Mutating an antibody Fv against a peptidylprolyl isomerase

The target is a peptidylprolyl isomerase from a candidate division KSB1 bacterium.

Target sequence: MKPEADHIEVQHILIGFYGSLPGQSLNRPQSEAEALAKQVFEQAQQGADFDALVRQYSNDAYPGRYKLANAGVATTEGEYDRRMMVTGFGDVAFQLEVGEIGMAAYDPEKSKYGWHIIKRLQ

Starting Fv, numbered sequentially along each chain: VH: DVQLVESGGGLVQPGGSRKLSCAASGFTFSDSQMHWVRQAPEKGLEWVAYINADGSKKYYADTVKGRFTISRDNPKNTLFLQMTSLRSEDTAMYYCARSRSPSVGYSGFMDVWGAGTTVTVSS VL: DIQLTQSPASLAVSLGQRVTISCRASESVDFFGENYMQWYQQKPGQPPKLLIYAADYLESGVPARFSGSGSGTDFSLNIHPVEEDDIAMYFCQQNLEIPLTFGGGTKLEIK

A model of the two together, with the target as the first chain:
Amino acid sequence: MKPEADHIEVQHILIGFYGSLPGQSLNRPQSEAEALAKQVFEQAQQGADFDALVRQYSNDAYPGRYKLANAGVATTEGEYDRRMMVTGFGDVAFQLEVGEIGMAAYDPEKSKYGWHIIKRLQ
Amino acid sequence: DVQLVESGGGLVQPGGSRKLSCAASGFTFSDSQMHWVRQAPEKGLEWVAYINADGSKKYYADTVKGRFTISRDNPKNTLFLQMTSLRSEDTAMYYCARSRSPSVGYSGFMDVWGAGTTVTVSS
Amino acid sequence: DIQLTQSPASLAVSLGQRVTISCRASESVDFFGENYMQWYQQKPGQPPKLLIYAADYLESGVPARFSGSGSGTDFSLNIHPVEEDDIAMYFCQQNLEIPLTFGGGTKLEIK
């Protein structure tokens, strides 16, 4: 495990499932969301255009880009506290190197919206 | 610094049309979700319309659906509201607002507002 | 649609007192433990300004004498101690579902 930065910027793809997101009518069951997330993660790791994958697959609003301040670090303009994200998201995102892609798998407590495929931009 | 400046308001006859503009500066406009919100002189705030960063998703309040169109020109950092079939109840101060989405699953909340432009619909 | 009812419609208080403004939603704005409720301040002649998001998170640059609380259908904005700069309208707003909706507003005056 590497020391965590105080400030990062990430972009992500959310793969949700039936009932996992407020205000959305997703039809895919959880097992299909898992399979899709693994497929998209593999494409991202093989060098596919990440921004294009966000447009194509993400159930979050495009561009899905977030500036985050770590726990206990004061936020600046346009930043959010890490704690505003689901725990699984932050745990993956703050361990990424710049340019690295990781995945926060669905977990009913730690990543309740589904799968997050996360690229660290800065 | 972050700034939103509306223009295009004024007096218009019932049934008329008007196009509002909102010039954005100080942030990456093409990454931002945007809204129009209005406030009638004797009423509170009413959300009017939403557009996502690339313009692929748009939502409208029922009170304006079919009459108003939100759009954006990302190269020019400009948000628009095309209003048609205007009614007296559309008389209001119109604000553009940037929304910020703090996390997945949270719809944006409006963290930056312009000063507004007034549309008055009267005969 | 989720309607928001604020109370009181107006109030006047002395400097230094505590103010509590209530917002009741017609349907829960909770989704998996997150509350989709904001508070805005609108001073005379100015656009709204964000104070609180997600029920109880203070926006950067907002004085700590503002705080939010509540969950589900019942939410409160607290101001303590009230200062002269706090003369404004206050609005709650839900963002759980489209259409986004605002409360009717609460006018705060100083005696």
């Amino acid at each position: 495990m590497k020391p965590e930065a105080d400030h990062i910027e990430v972009q992500h793809i959310l793969i949700g499932f039936y009932g996992s997101l407020p205000g959305q009518s997703l039809n895919r069951p959880q097992s299909e969301a898992e399979a899709l997330a693994k497929q998209v993660f593999e494409q991202a790791q093989q060098g596919a255009d990440f921004d294009a994958l966000v447009r194509q697959y993400s159930n979050d609003a495009y561009p899905g880009r977030y500036k985050l301040a770590n726990a206990g670090v004061a936020t600046t303009e346009g930043e959010y506290d890490r704690r505003m994200m689901v725990t699984g998201f932050g745990d993956v995102a703050f361990q990424l190197e710049v340019g690295e892609i990781g995945m926060a798998a669905y977990d009913p407590e730690k990543s309740k919206y589904g799968w997050h495929i996360i690229k660290r931009l800065q | 610094d972050v700034q939103l400046v509306e223009s295009g308001g004024g007096l218009v006859q019932p049934g008329g049309s008007r196009k509002l503009s909102c010039a954005a500066s100080g942030f990456t406009f093409s990454d931002s979700q945007m809204h129009w919100v209005r406030q009638a002189p004797e009423k509170g705030l009413e959300w009017v319309a939403y557009i996502n960063a690339d313009g692929s998703k748009k939502y409208y309040a029922d009170t304006v659906k079919g009459r108003f169109t939100i759009s954006r020109d990302n190269p020019k950092n400009t948000l628009f509201l095309q209003m048609t079939s205007l009614r007296s109840e559309d008389t209001a101060m119109y604000y553009c607002a940037r929304s910020r989405s703090p996390s997945v699953g949270y719809s944006g909340f409006m963290d930056v507002w312009g000063a507004g432009t007034t549309v008055t619909v009267s005969s | 649609d989720i309607q928001l009812t604020q109370s009181p419609a107006s109030l006047a208080v002395s400097l230094g007192q505590r103010v509590t403004i209530s917002c009741r939603a017609s349907e829960s704005v909770d989704f998996f433990g997150e509350n989709y409720m904001q508070w805005y301040q609108q001073k005379p002649g100015q656009p709204p300004k964000l104070l609180i998001y997600a029920a109880d998170y203070l926006e950067s640059g907002v004085p700590a004498r503002f705080s939010g609380s509540g969950s589900g259908t019942d939410f409160s904005l607290n101001i303590h101690p009230v200062e002269e700069d706090d003369i404004a309208m206050y609005f709650c707003q839900q963002n759980l579902e489209i259409p986004l909706t605002f409360g009717g507003g609460t006018k705060l005056e100083i005696k």

Every structure and effect described here is a computed prediction rather than a measurement.

The first design carries light-chain Tyr57Lys, in CDR-L2, where the tyrosine rests against target Met84. For this variant, predicted affinity falls relative to the starting Fv, which remains the current lead. The complex cannot be modelled reliably, but a charged side chain is plausibly a poor partner for nonpolar methionine.

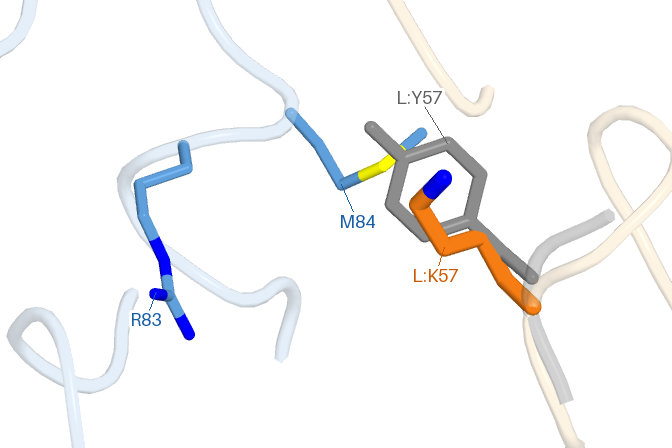
Light-chain Tyr57Lys, with the old side chain in gray, the new one in orange, and target Arg83 and Met84 in blue. Each close-up shows one of several predicted models, with close polar atoms joined by dashes; a bond that most other predictions lack is treated as absent in the text.

The next design combines heavy-chain Asp54Asn/light-chain Tyr53Ser. The CDR-H2 aspartate forms a salt bridge with target Arg55 and touches Tyr62, while the framework tyrosine lies against target Met84. If we introduce both mutations, we see looser predicted binding. No dependable structure emerges, and the cost could come from the lost charge, the lost ring or both.

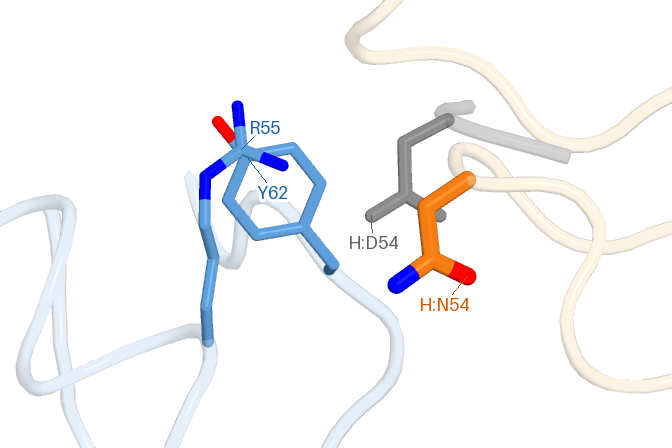
Heavy-chain Asp54Asn with target Arg55 and Tyr62.

Light-chain Tyr57Met replaces the ring beside target Met84 with a flexible thioether. Were the binder to take on this mutation, the expected result would be essentially no change in binding, and it is not kept. The methionine meets target Asp81 instead, and heavy-chain Asp31 gains packing against target Arg65. A fairly large nonpolar side chain seems an adequate substitute here.

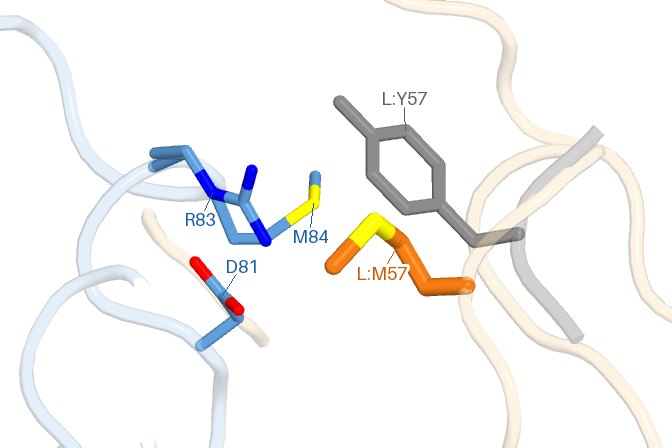
Light-chain Tyr57Met with target Asp81, Arg83 and Met84.

Light-chain Phe31Thr alters a CDR-L1 ring that nestles among target Ser20, Leu21, Pro22 and Tyr113. This variant is predicted to bind less tightly than the current lead. Its placement on the target is uncertain, but threonine is probably too small and polar to cover this largely hydrophobic patch.

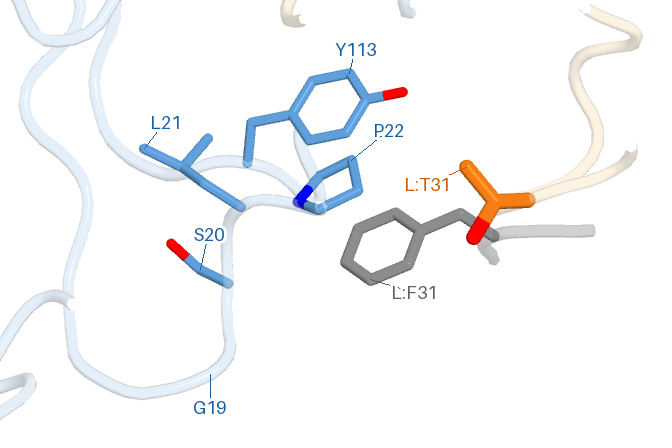
Light-chain Phe31Thr with target Ser20, Leu21, Pro22 and Tyr113.

Light-chain Tyr57Asn puts a short amide in place of the ring on target Met84. For this variant, computed affinity drops below that of the current lead. There is no trustworthy model of the new contacts, though the result fits a need for nonpolar bulk at this position.

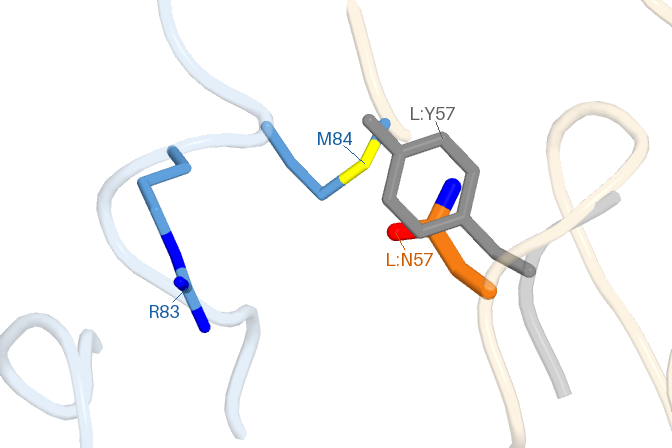
Light-chain Tyr57Asn with target Arg83 and Met84.

Light-chain Phe32Lys changes a CDR-L1 residue that touches target Ser20 and Lys112 and makes a backbone hydrogen bond to the latter. If we introduce it, we see much tighter predicted binding, and the design becomes the current lead. The lysine preserves those interactions and also reaches target Tyr113. Its methylene groups may pack while its charged tip stays solvated, although so modest a change in contacts hardly explains so large a gain.

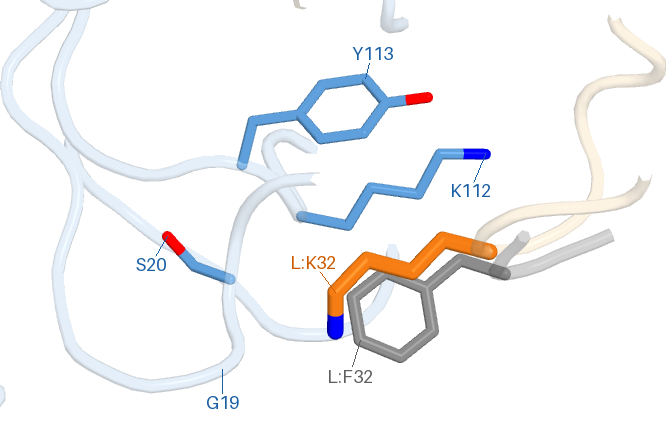
Light-chain Phe32Lys with target Ser20, Lys112 and Tyr113.

Heavy-chain Asp31Asn/light-chain Lys32Thr replaces that lysine along with a CDR-H1 aspartate that touches target Pro63 and pairs with Arg65. Were the binder to adopt both, the modelled result would be a large loss of binding. The asparagine keeps Pro63 but loses the salt bridge. The threonine hydrogen-bonds to target Lys112 but gives up Ser20 and Tyr113, and Tyr113 now bonds to light-chain Glu34. Either mutation could be responsible.

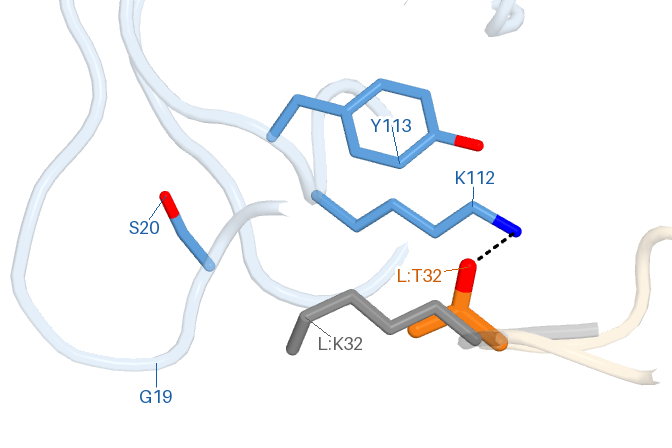
Light-chain Lys32Thr with target Ser20, Lys112 and Tyr113.

Heavy-chain Arg100Asn/light-chain Ser60Asp changes CDR-H3 and CDR-L2. The arginine lies against target Gly78 and Tyr80 and hydrogen-bonds to the latter; the serine bonds to the backbone of target Thr75 and touches Thr76. This variant is expected to bind less tightly than the current lead. Both new residues retain a hydrogen bond to the same partner, but the packing on Gly78 and Thr76 disappears. Contacts also shift elsewhere, with heavy-chain Val104 leaving target Pro22 and light-chain Tyr36 meeting it. Reduced packing may matter, but the two mutations cannot be separated.

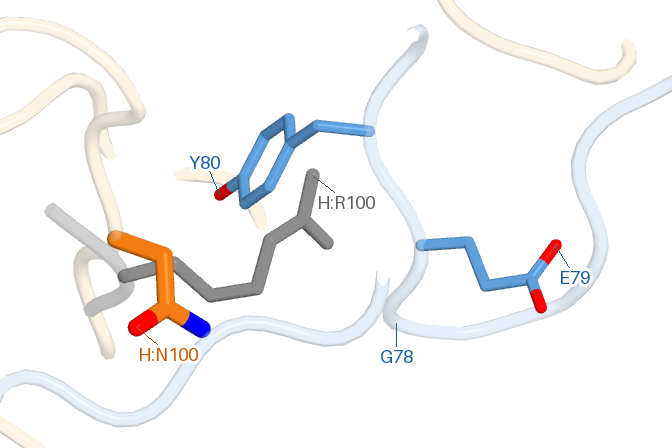
Heavy-chain Arg100Asn with target Gly78, Glu79 and Tyr80.

Heavy-chain Ser101Asn alters a CDR-H3 residue that makes backbone hydrogen bonds to target Tyr66 and Tyr80. For this variant, predicted affinity stays about level, and the current lead stands. The bond to Tyr80 survives, while that to Tyr66 is lost, as is the one from light-chain Ser60 to target Thr75. A position that works through backbone bonds may be fairly tolerant of side-chain changes.

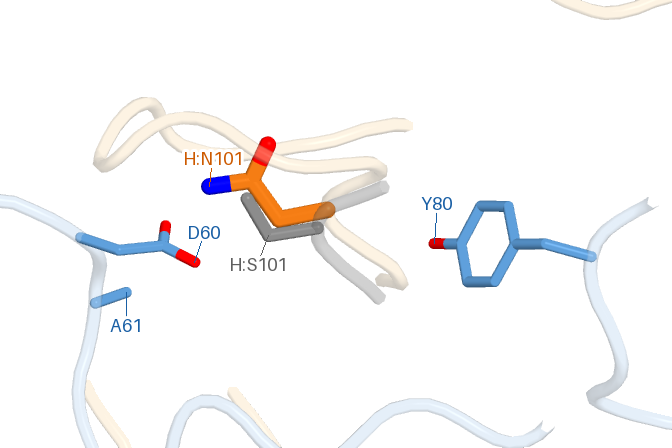
Heavy-chain Ser101Asn with target Asp60, Ala61 and Tyr80.

Heavy-chain Ala53Tyr/Ser101Ala changes the same serine together with a CDR-H2 alanine that touches target Tyr62. If we introduce the pair, we see tighter computed binding, and both mutations pass into the current lead. The new tyrosine lies against Tyr62, the new alanine keeps the backbone bond to target Tyr66, and heavy-chain Gln33 gains a hydrogen bond to the Tyr62 backbone. Salt bridges from heavy-chain Asp54 and Arg98 to target Arg55 and Glu77, respectively, are lost. Better packing around Tyr62 may outweigh those losses, though neither mutation can be credited alone.

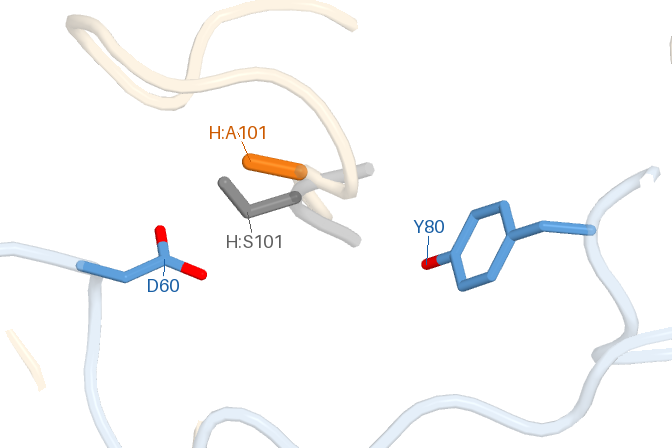
Heavy-chain Ser101Ala with target Asp60 and Tyr80.

Light-chain Phe31Leu/Tyr57Phe removes the ring among target Ser20, Leu21, Pro22 and Tyr113, and strips the hydroxyl from the ring on target Met84. Were the binder to take on both, the predicted result would be a severe loss of binding. The leucine holds only Pro22, whereas the new phenylalanine spans target Asp81, Arg83 and Met84. Light-chain Glu34 trades its salt bridge with target Lys112 for a hydrogen bond to Tyr113. The contacts point to the leucine as the likelier cause, without proving it.

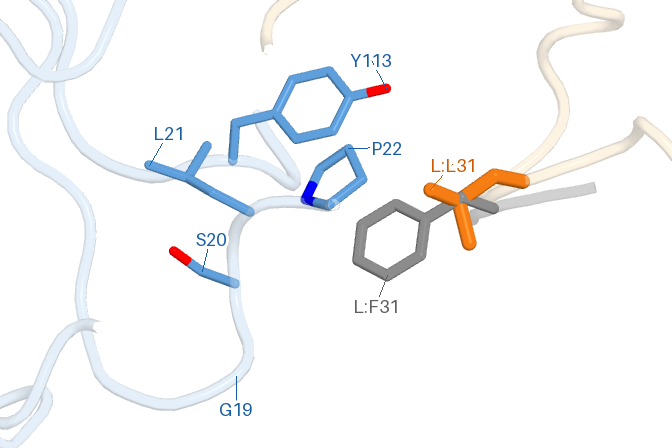
Light-chain Phe31Leu with target Ser20, Leu21, Pro22 and Tyr113.

Light-chain Phe31Glu exchanges the ring on that same Leu21 and Pro22 patch of the target for a carboxylate. This variant is predicted to bind far less tightly than the current lead. No reliable arrangement is found for the complex. Glutamate presumably forfeits the ring's packing and would be costly to desolvate against a nonpolar surface.

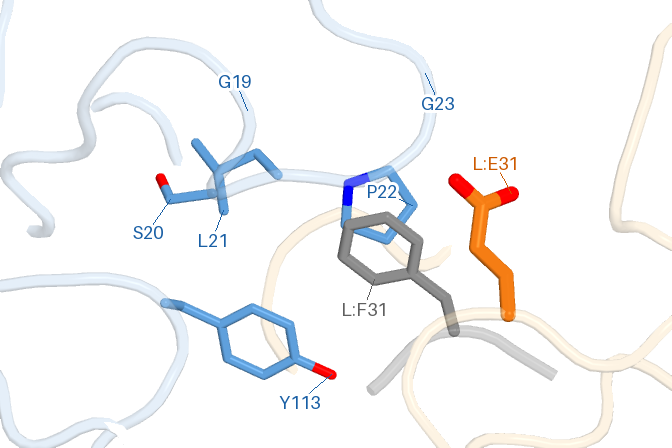
Light-chain Phe31Glu with target Ser20, Leu21, Pro22 and Tyr113.

Light-chain Tyr57Trp enlarges the ring that rests on target Met84. For this variant, modelled affinity rises, and it becomes the current lead. The indole keeps Met84 and extends to target Asp81 and Arg83. Its broad face probably covers more of this helix and the adjoining loop, consistent with methionine being tolerated and lysine and asparagine being disfavored.

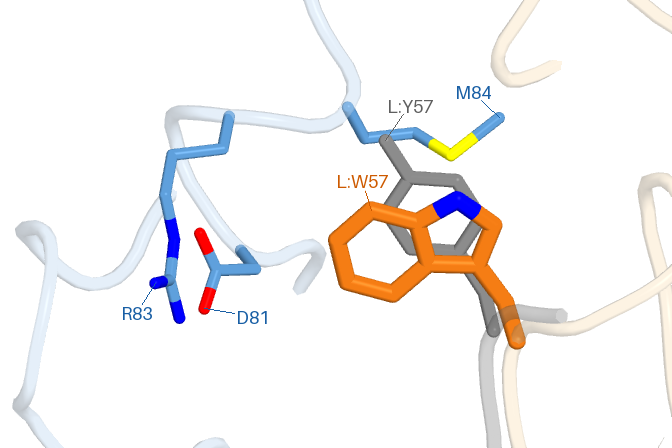
Light-chain Tyr57Trp with target Asp81, Arg83 and Met84.

Light-chain Tyr36Arg replaces a CDR-L1 ring that sits against target Pro22. If we introduce it, we see looser predicted binding. The arginine only grazes the proline, and light-chain Glu34 again swaps its salt bridge with target Lys112 for a bond to Tyr113. Aromatic rings pack well on proline, and a new contact between heavy-chain Ser103 and target Met85 apparently does not make up for the losses.

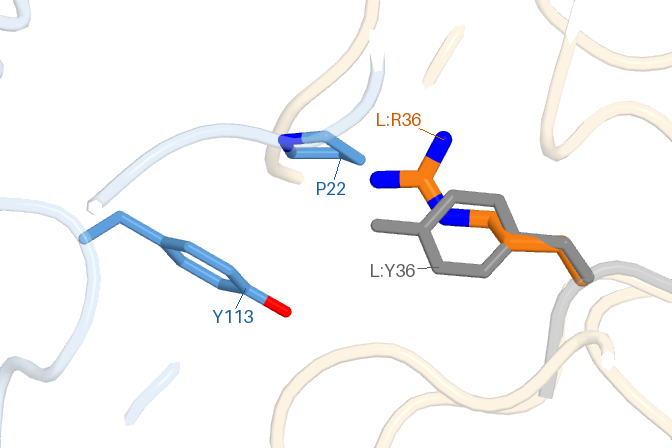
Light-chain Tyr36Arg with target Pro22 and Tyr113.

Light-chain Tyr53Leu changes the framework tyrosine, which now touches target Tyr80 and Met84. Were the binder to adopt it, the expected result would be little change in binding, and the tyrosine is retained. Leucine holds Met84, but both it and heavy-chain Arg100 are out of contact with Tyr80. Nonpolar cover for the methionine may be what this position chiefly supplies.

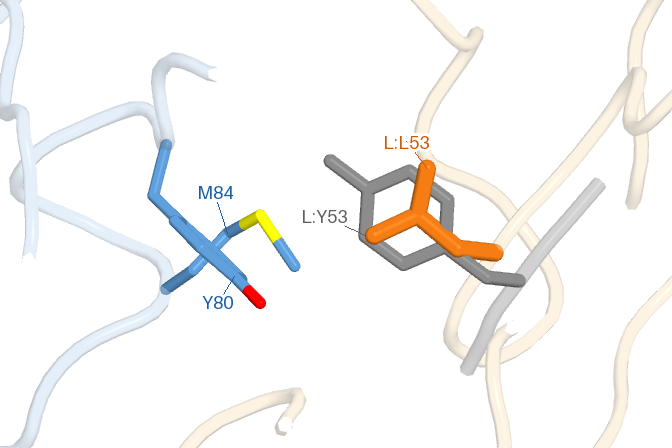
Light-chain Tyr53Leu with target Tyr80 and Met84.

Light-chain Lys32Tyr puts a phenol in place of the lysine lying along target Ser20, Lys112 and Tyr113. This variant is computed to bind less tightly than the current lead. Tyrosine keeps the packing and backbone bond with Lys112 but loses Ser20 and Tyr113, perhaps because a rigid ring fits this site less easily than a flexible chain.

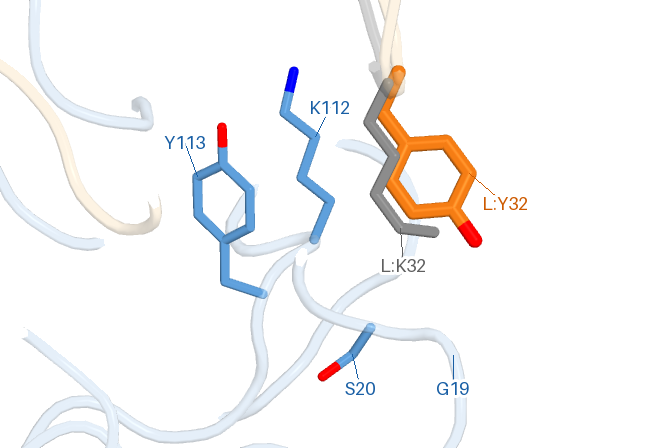
Light-chain Lys32Tyr with target Ser20, Lys112 and Tyr113.

Light-chain Lys32Phe restores the starting residue where the lysine meets target Ser20, Lys112 and Tyr113. For this variant, predicted affinity falls relative to the current lead. Phenylalanine makes the same contacts, backbone bond included, and light-chain Ser60 gains a bond to the backbone of target Glu77. The contacts therefore do not explain the preference for lysine, which may arise from charge or solvation.

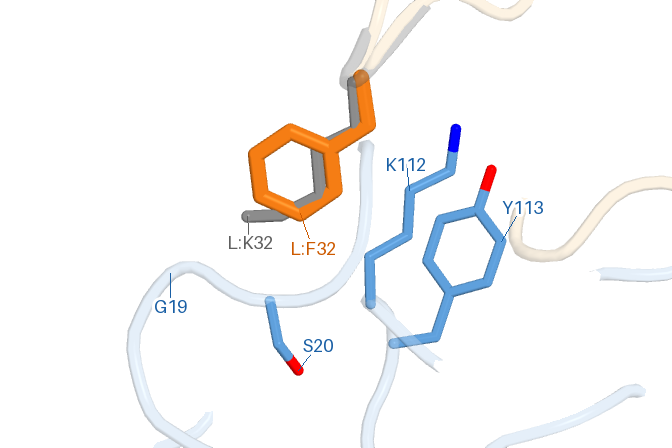
Light-chain Lys32Phe with target Ser20, Lys112 and Tyr113.

The best design overall carries heavy-chain Ala53Tyr/Ser101Ala and light-chain Phe32Lys/Tyr57Trp. It is predicted to bind far more tightly than the starting Fv, and its interface is modelled with confidence.

Final Fv: VH: DVQLVESGGGLVQPGGSRKLSCAASGFTFSDSQMHWVRQAPEKGLEWVAYINYDGSKKYYADTVKGRFTISRDNPKNTLFLQMTSLRSEDTAMYYCARSRAPSVGYSGFMDVWGAGTTVTVSS VL: DIQLTQSPASLAVSLGQRVTISCRASESVDFKGENYMQWYQQKPGQPPKLLIYAADWLESGVPARFSGSGSGTDFSLNIHPVEEDDIAMYFCQQNLEIPLTFGGGTKLEIK

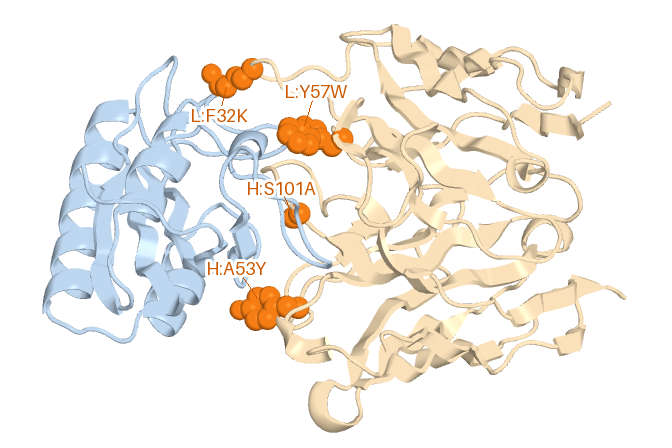
The whole final complex, with the target in pale blue, the binder in pale orange and the side chains that differ from the start as orange spheres.

The predictions favor a binder that covers the target's nonpolar patches with rings. Around target Leu21, Pro22 and Tyr113, they favor light-chain Phe31 and Tyr36, with heavy-chain Val104 packed nearby. At light-chain position 32 they prefer lysine to phenylalanine or tyrosine, even beside target Lys112, which pairs with light-chain Glu34. Around target Met84, light-chain position 57 calls for a large hydrophobic side chain, tryptophan being the best tried, while light-chain position 53 accepts tyrosine or leucine. Heavy-chain Arg100 and Pro102 cover target Tyr80, and heavy-chain Tyr53 on target Tyr62 is favored jointly with heavy-chain Ala101.

The predictions argue against small polar or charged residues at light-chain positions 31 and 57, and against arginine at light-chain position 36. Leucine at light-chain position 31 and asparagine at heavy-chain positions 31, 54 and 100 also deserve caution, although each appears only alongside another mutation.